The target is a SecDF P1 head subdomain domain-containing protein from Rhodothermales: MPDPAPPPSPDVAPPTDVVLAGEGLVVTVGTESLRLGADAVRAVERIEDAYMGPTLAVVLTDAAAERFAEMTGANVGKQVVVTLDGGVLIALTVQGRITDGQLPVPVGPGGPEDLERRVREAVVAR

The starting binder is a nanobody, numbered sequentially along its chain: QVQLVESGGGLVQPGGSLRLSCAASGFTSFRPNMAWFRQAPGKEREGVSWLFSFSGSKTYVDSVKDRFTISRHNANNTVYLQMNMLKPEDTAIYYCAAARGLSTSPSEDAFDYWGQGTQVTVSS

This is the structural model for those sequences.
């Protein structure tokens, strides 16, 4: 059995085979992308992680969660890459099909409050 | 106000099956990492199975590998442990546990919320 995956890191370099994401908050798995706007996100919940610090859990609608499960199920071993306006926020290795319908975005205690605000604005965009 | 309530324990013969349930309430929209632990008489509590929500990882202690399956049904916010091919050494109180953080540590120290436990007894 593989060990549990390490916590996500926002400074991980983007994988070379990831399709460049466009404007807004976007999740990419392999060549598949999903915009995380008002149609895809039903909630954002701040959690305080002892290891990663402050983190936003981006909680998907049922439809987006089903799509994300399909994307991750087809791409085990590849990365889930979340971008904001083309800039990588986090990359995680897919350990299995992700059916819980949520993504973490660490926002860091030392980072600008602007990142959390920008993410919250992006998830309500149409 | 987080509550975890286990059910589904009981007495079963060796080779039998049980399905444990853990109903979670008091969480908002966030679906936490979940685990099952067990404590046999006279032994330390040990981890049995873990579901790590953000990575899709499901893990098991070696002694239950290929016999136990952890799952979550999002619609009813319930975590299950399907236990097949039960053995007398699986006799224990089984506890459901949850963590709000992103930690993928299997240690019980990583889990913030615990249920009351449900007894599983495997005897011939």
């Amino acid at each position: 059995m593989p060990d549990p995956a390490p916590p996500p890191s926002p400074d991980v370099a983007p994988p070379t085979d990831v399709v460049l994401a466009g404007e807004g908050l976007v999740v990419t798995v392999g060549t598949e992308s999903l915009r995380l706007g008002a149609d895809a996100v039903r909630a954002v919940e701040r959690i305080e992680d002892a290891y990663m610090g402050p983190t936003l859990a981006v909680v998907l609608t049922d439809a987006a969660a089903e799509r994300f499960a399909e994307m991750t199920g087809a791409n085990v071993g590849k990365q889930v890459v979340v971008t904001l306006d083309g800039g990588v926020l986090i990359a995680l290795t897919v350990q299995g099909r992700i059916t819980d319908g949520q993504l973490p975005v660490p926002v860091g205690p030392g980072g600008p409050e602007d990142l959390e605000r920008r993410v919250r604005e992006a998830v309500v965009a149409r | 106000q987080v509550q975890l309530v286990e059910s589904g324990g009981g007495l079963v013969q060796p080779g039998g099956s049980l399905r444990l349930s853990c109903a979670a309430s008091g969480f908002t929209s966030f679906r936490p990492n979940m685990a099952w632990f067990r404590q046999a008489p006279g032994k330390e509590r040990e981890g049995v199975s873990w579901l790590f929500s953000f990575s899709g990882s499901k893990t098991y202690v070696d002694s239950v590998k290929d016999r136990f399956t952890i799952s979550r049904h999002n619609a009813n916010n319930t975590v299950y442990l399907q236990m097949n091919m039960l053995k007398p050494e699986d006799t224990a109180i089984y506890y459901c546990a949850a963590a709000r953080g992103l930690s993928t540590s299997p240690s019980e120290d990583a889990f913030d919320y615990w249920g009351q436990g449900t007894q599983v007894t495997v005897s011939s």

The site spans several strands and loops. The binder's CDR1 meets the target's Glu45, Ile47 and Asp100; CDR2 reaches Gln95, Gly96 and Gln102 through Pro104; and CDR3 lies against Ile47, Asp49, Met52 and Thr55. All structures and outcomes here are computed, and none has been measured.

Each candidate is built from and compared with the template, the best design so far. Substituted residues are the binder's, and their contact partners are the target's.

Problem: Ser53 rests on Asp100, Phe54 covers Gln102, Leu103 and Pro104, and Lys58 has no steady partner. How does Ser53→Asn + Phe54→Tyr + Lys58→Tyr change predicted binding?

Solution: It erodes it severely. No reliable binding arrangement emerges, and the three effects cannot be separated. The starting design remains the template.

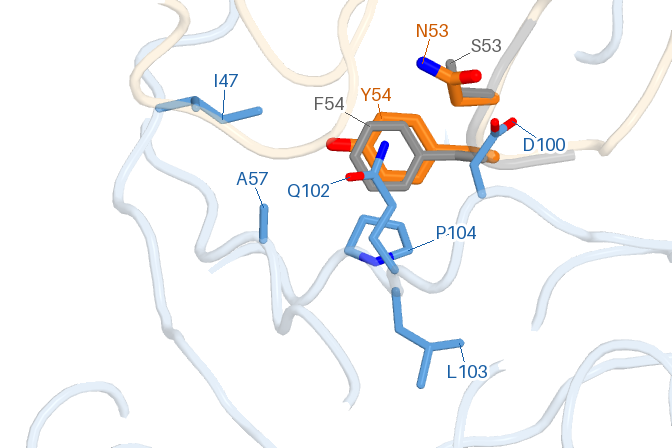
Ser53→Asn and Phe54→Tyr overlaid on the template's pose near Asp100 and Pro104, with old side chains gray, new ones orange and target residues blue. The close-ups each come from a single predicted structure, whose polar contacts are dashed; the description keeps to bonds found in a majority of the models.

Problem: Arg31 touches Asp100 and hydrogen-bonds to it and Gln102, Phe54 covers Pro104 and its neighbors, and Leu102 lies against Ile47, Asp49, Met52 and Thr55. Verdict on Arg31→Phe + Phe54→Trp + Leu102→Tyr?

Solution: Predicted to be highly detrimental. The complex becomes uncertain, perhaps because three established contact residues change shape at once.

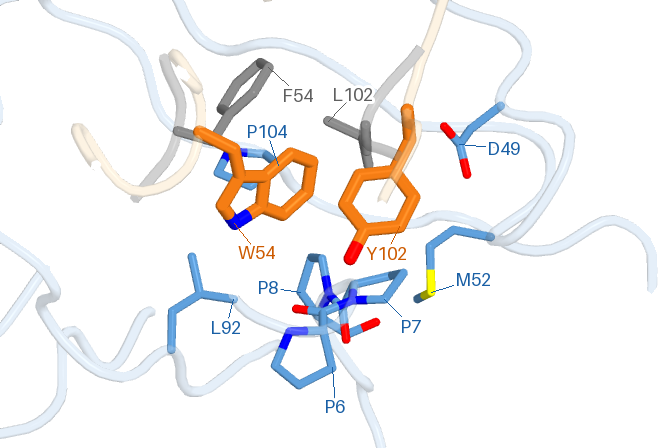
Phe54→Trp and Leu102→Tyr overlaid on the template's pose near Asp49, Met52 and Pro104.

Problem: Ser29 touches Val59, while Thr104 has no lasting contact. Is Ser29→Asp + Thr104→Ile tolerated without loss of predicted affinity?

Solution: No, much is lost, along with any dependable placement. Asp29 might be repelled by the target's nearby Glu45, though Ile104 could also be responsible.

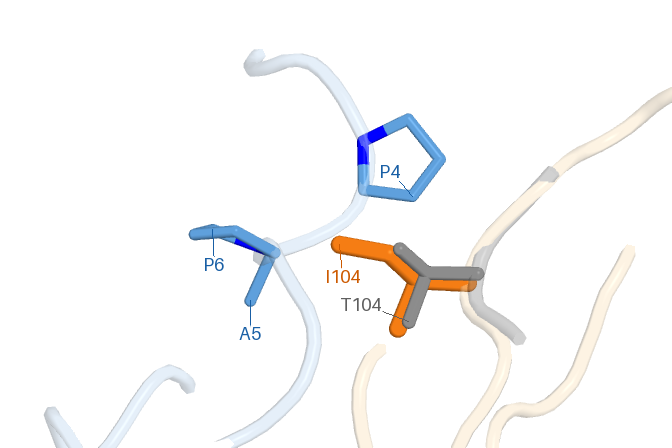
Thr104→Ile overlaid on the template's pose near Pro4, Ala5 and Pro6.

Problem: Ser53 sits against Asp100. If Ser53→Lys were the only difference from the template, would modeled binding remain the same?

Solution: No, it would fall sharply, with no clear docking. Lysine beside an aspartate looks attractive, but this position probably lacks room for a long side chain.

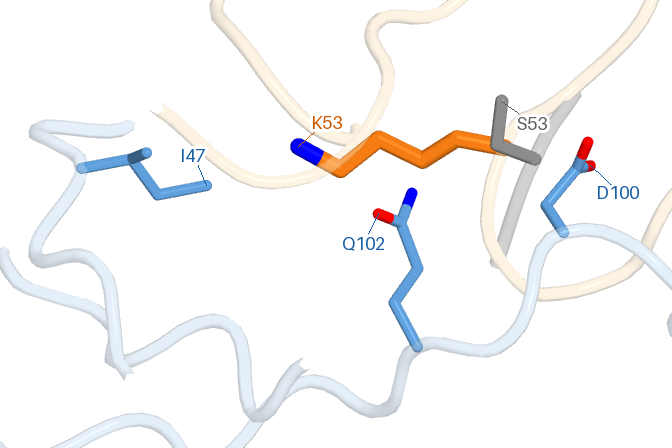
Ser53→Lys overlaid on the template's pose near Ile47, Asp100 and Gln102.

Problem: Ser29 contacts Val59, and Phe54 lies across Gln102 through Pro104. Is Ser29→Arg + Phe54→Gln a neutral change for predicted binding?

Solution: No, it is very detrimental, and the fit is unresolved. Losing the aromatic ring or bringing arginine near the target's Arg42 could each contribute.

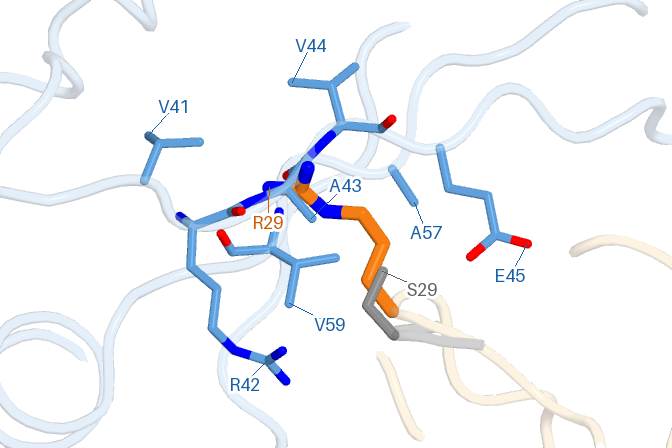
Ser29→Arg overlaid on the template's pose near Arg42, Glu45 and Val59.

Problem: Ser53 touches Asp100, and Gly101 grazes Asp49. What does Ser53→Arg + Gly101→Ser do to computed binding?

Solution: It weakens it greatly, leaving no trustworthy complex. This agrees with crowding at position 53, although Ser101 may add to the damage.

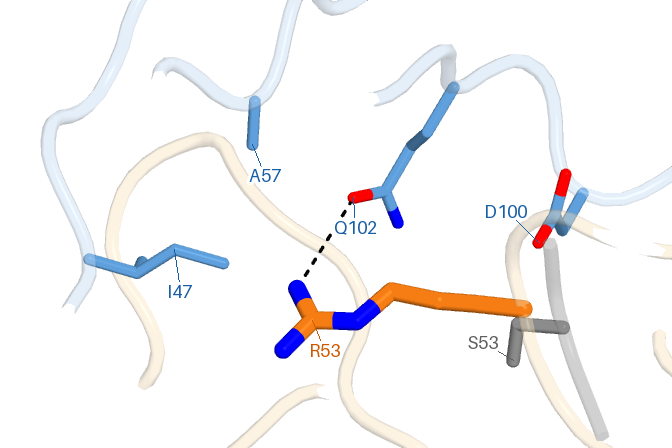
Ser53→Arg near Ile47, Asp100 and Gln102.

Problem: Arg31 engages Asp100 and Gln102 but sits near the like-charged Arg42; Thr59 has no regular partner. Verdict on Arg31→Ser + Thr59→Ile?

Solution: Strongly detrimental in the model, with the binder's position in doubt. Any relief of repulsion may be outweighed by losing arginine's hold on Asp100.

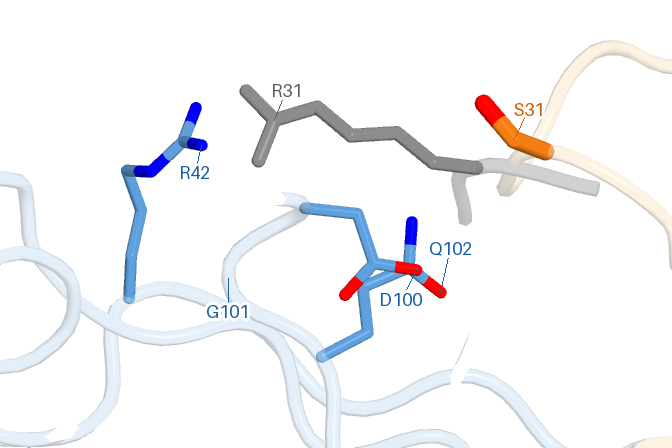
Arg31→Ser near Arg42, Asp100 and Gln102.

Problem: Arg31 holds Asp100 and Gln102, Ser55 makes backbone hydrogen bonds with Gln95 and Gly96, and Arg100 brushes Ile47. Is predicted affinity preserved with Arg31→Met + Ser55→Met + Arg100→Lys?

Solution: No, it drops. Met31 keeps the backbone bond to Gln102 but loses Asp100, Met55 only skims its loop, and Lys100 still brushes Ile47. The binder's Ser53 and Ser57 also lose contacts. A new backbone bond from Phe54 to Asp100 apparently cannot compensate.

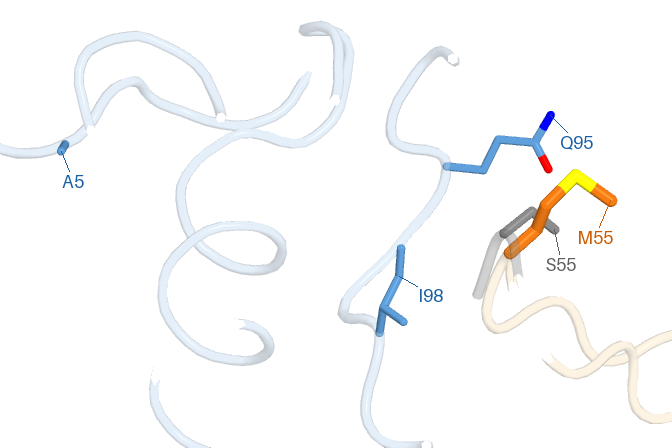
Ser55→Met near Ala5, Gln95 and Ile98.

Problem: Ser29 touches Val59, Arg31 meets Asp100 and Gln102, and Phe54 covers Gln102 through Pro104. Would Ser29→Lys + Arg31→Ser + Phe54→Trp leave predicted binding the same?

Solution: No, it would decrease steeply, with no convincing fit. Ser31 and Trp54 have each appeared in another poor combination, but neither is isolated.

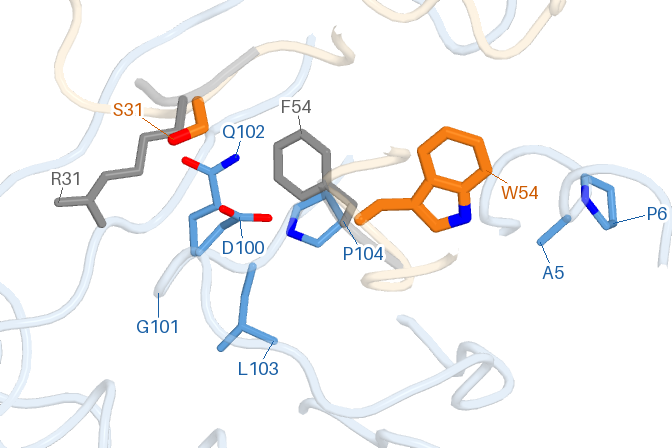
Arg31→Ser and Phe54→Trp overlaid on the template's pose near Asp100, Gln102 and Pro104.

Problem: Arg31 leans on Asp100 and hydrogen-bonds to its backbone. Is Arg31→Ile neutral for modeled binding?

Solution: No, it is heavily detrimental, and docking becomes unreliable. This single substitution suggests that arginine's reach and polar tip matter, consistent with every other replacement tried here.

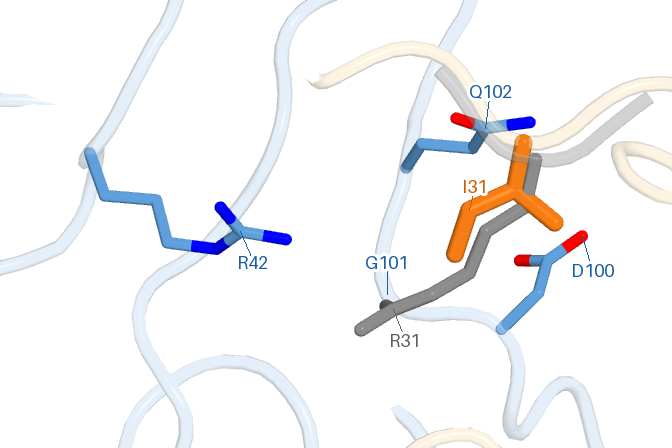
Arg31→Ile near Arg42, Asp100 and Gln102.

Problem: Ser55 touches Gln95 and pairs its backbone with Gln95 and Gly96. How does Ser55→Thr affect predicted binding?

Solution: It boosts it, and this candidate becomes the template. Thr55 makes the same contacts, so they do not explain the gain. Its small, branched side chain may steady the backbone pairing, which the methionine candidate loses.

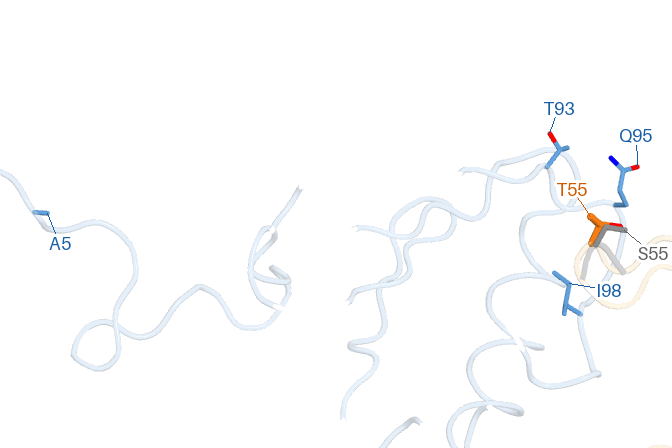
Ser55→Thr near Thr93, Gln95 and Ile98.

Problem: Ser57 touches Gln95, and Leu102 nestles among Ile47, Asp49, Met52, Thr55 and Pro104. Verdict on Ser57→His + Leu102→Asn?

Solution: Computed to be very detrimental, with no settled arrangement. Polar asparagine probably suits this largely hydrophobic patch poorly, though His57 may share the blame.

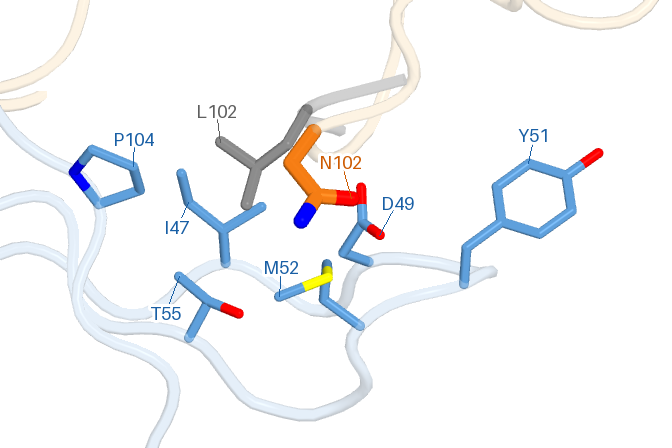
Leu102→Asn overlaid on the template's pose near Ile47, Met52 and Pro104.

Problem: Phe30 lies on Glu45, Ile47 and Ala57, with a backbone bond to Glu45. Is Phe30→His tolerated without loss of predicted affinity?

Solution: Yes, it is about unchanged, and the template stays. His30 keeps those contacts and adds a hydrogen bond to Glu45, while the binder's Ser29 loses one it makes in the current template. The two may cancel.

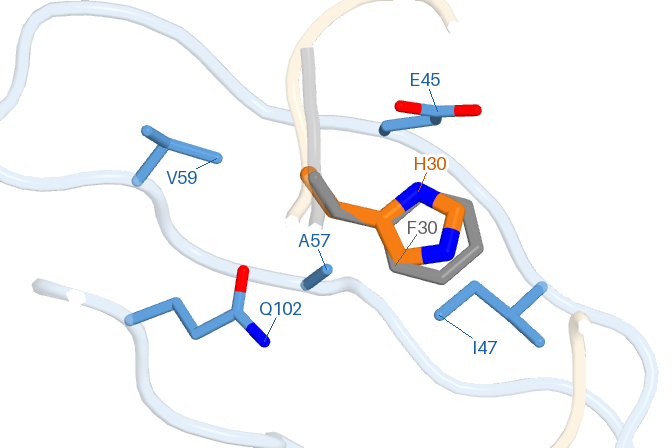
Phe30→His near Glu45, Ile47 and Ala57.

Problem: Phe30 covers Glu45, Ile47 and Ala57, and Arg100 grazes Ile47. With Phe30→Trp + Arg100→Lys, would computed binding remain the same?

Solution: No, it would increase, and both substitutions enter the template. Trp30 covers the same residues without the backbone bond, Lys100 remains marginal, and the binder's Leu102 loses Pro104. The broader ring may fill the surface better, but neither substitution is tested alone.

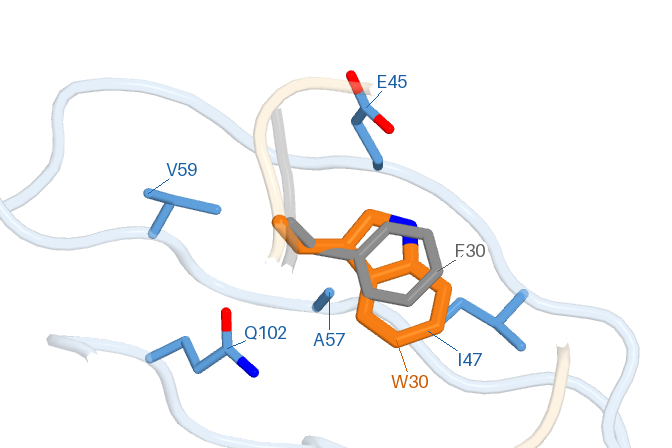
Phe30→Trp near Glu45, Ile47 and Ala57.

Problem: Leu102 now touches Asp49, Met52 and Thr55, with a backbone bond to Asp49. Is Leu102→Tyr neutral for predicted binding?

Solution: No, it is severely detrimental and is dropped. Tyr102 keeps the backbone bond and extends to Ile47, Ala57 and Pro104, and the binder's Trp30 gains a bond to Glu45. However, its Ser53 loses both Asp100 and Gln102. The bulky ring may gain contacts by displacing the neighboring loop.

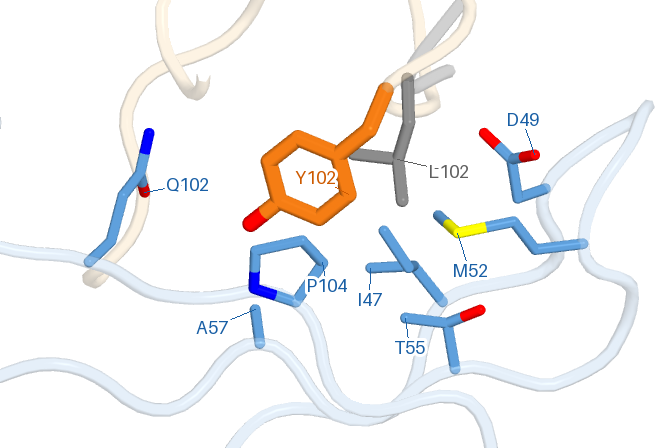
Leu102→Tyr near Ile47, Met52 and Pro104.

Problem: Ser29 now hydrogen-bonds to Glu45, Ser57 touches Gln95, and Thr104 has no steady partner. How does Ser29→His + Ser57→Gly + Thr104→Asp change modeled binding?

Solution: It strengthens it, and all three are kept. His29 retains the backbone bond to Glu45, gives up the other and rests on Ala43. Gly57 and Asp104 only brush the Gln95 region, and the binder's Asn74 loses its bond to Thr99. The Ala43 contact may help, but credit belongs to the combination.

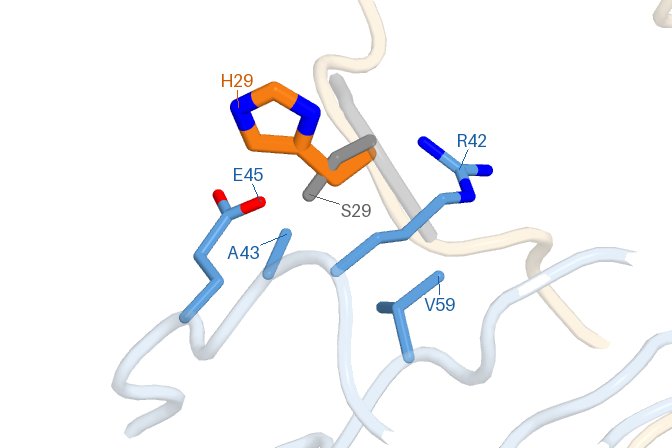
Ser29→His near Arg42, Ala43 and Glu45.

The best design overall carries Ser29→His + Phe30→Trp + Ser55→Thr + Ser57→Gly + Arg100→Lys + Thr104→Asp. It is confidently modeled and predicted to bind far better than the start.

Its sequence is: QVQLVESGGGLVQPGGSLRLSCAASGFTHWRPNMAWFRQAPGKEREGVSWLFSFTGGKTYVDSVKDRFTISRHNANNTVYLQMNMLKPEDTAIYYCAAAKGLSDSPSEDAFDYWGQGTQVTVSS

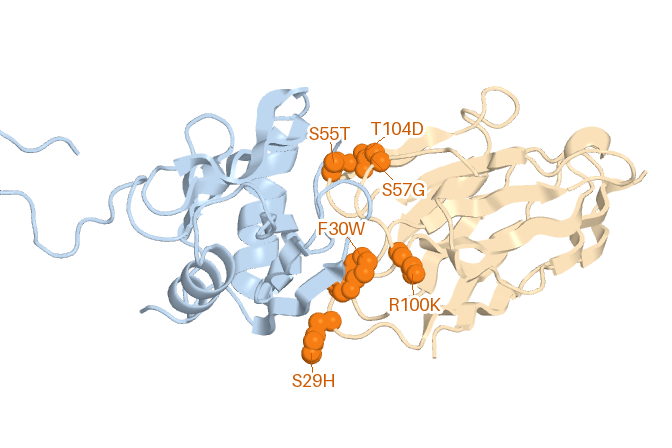
The final complex, with the target pale blue, the binder pale orange and side chains differing from the start as orange spheres.

For this target, the predictions favor arginine at binder position 31, which joins framework Arg72 in salt-bridging the target's Asp100 in the final design, with a small serine at 53 alongside. They favor a ring at 30 over the target's Glu45, Ile47 and Ala57, with tryptophan in the best combination, flanked by Thr28 and His29 bonding to Glu45. Threonine suits position 55, where the backbone pairs with the target's Gln95 and Gly96, and leucine suits 102, against Ile47 and Met52. Phe54 is worth keeping over the target's Gln102 through Pro104, although its replacements are never tested alone.

The clearest things to avoid are removing Arg31, lengthening the side chain at 53 and placing tyrosine at 102. Charged residues at 29 are also suspect, though only from combinations. Neither a promising charge pair nor extra contacts guarantees better predicted binding.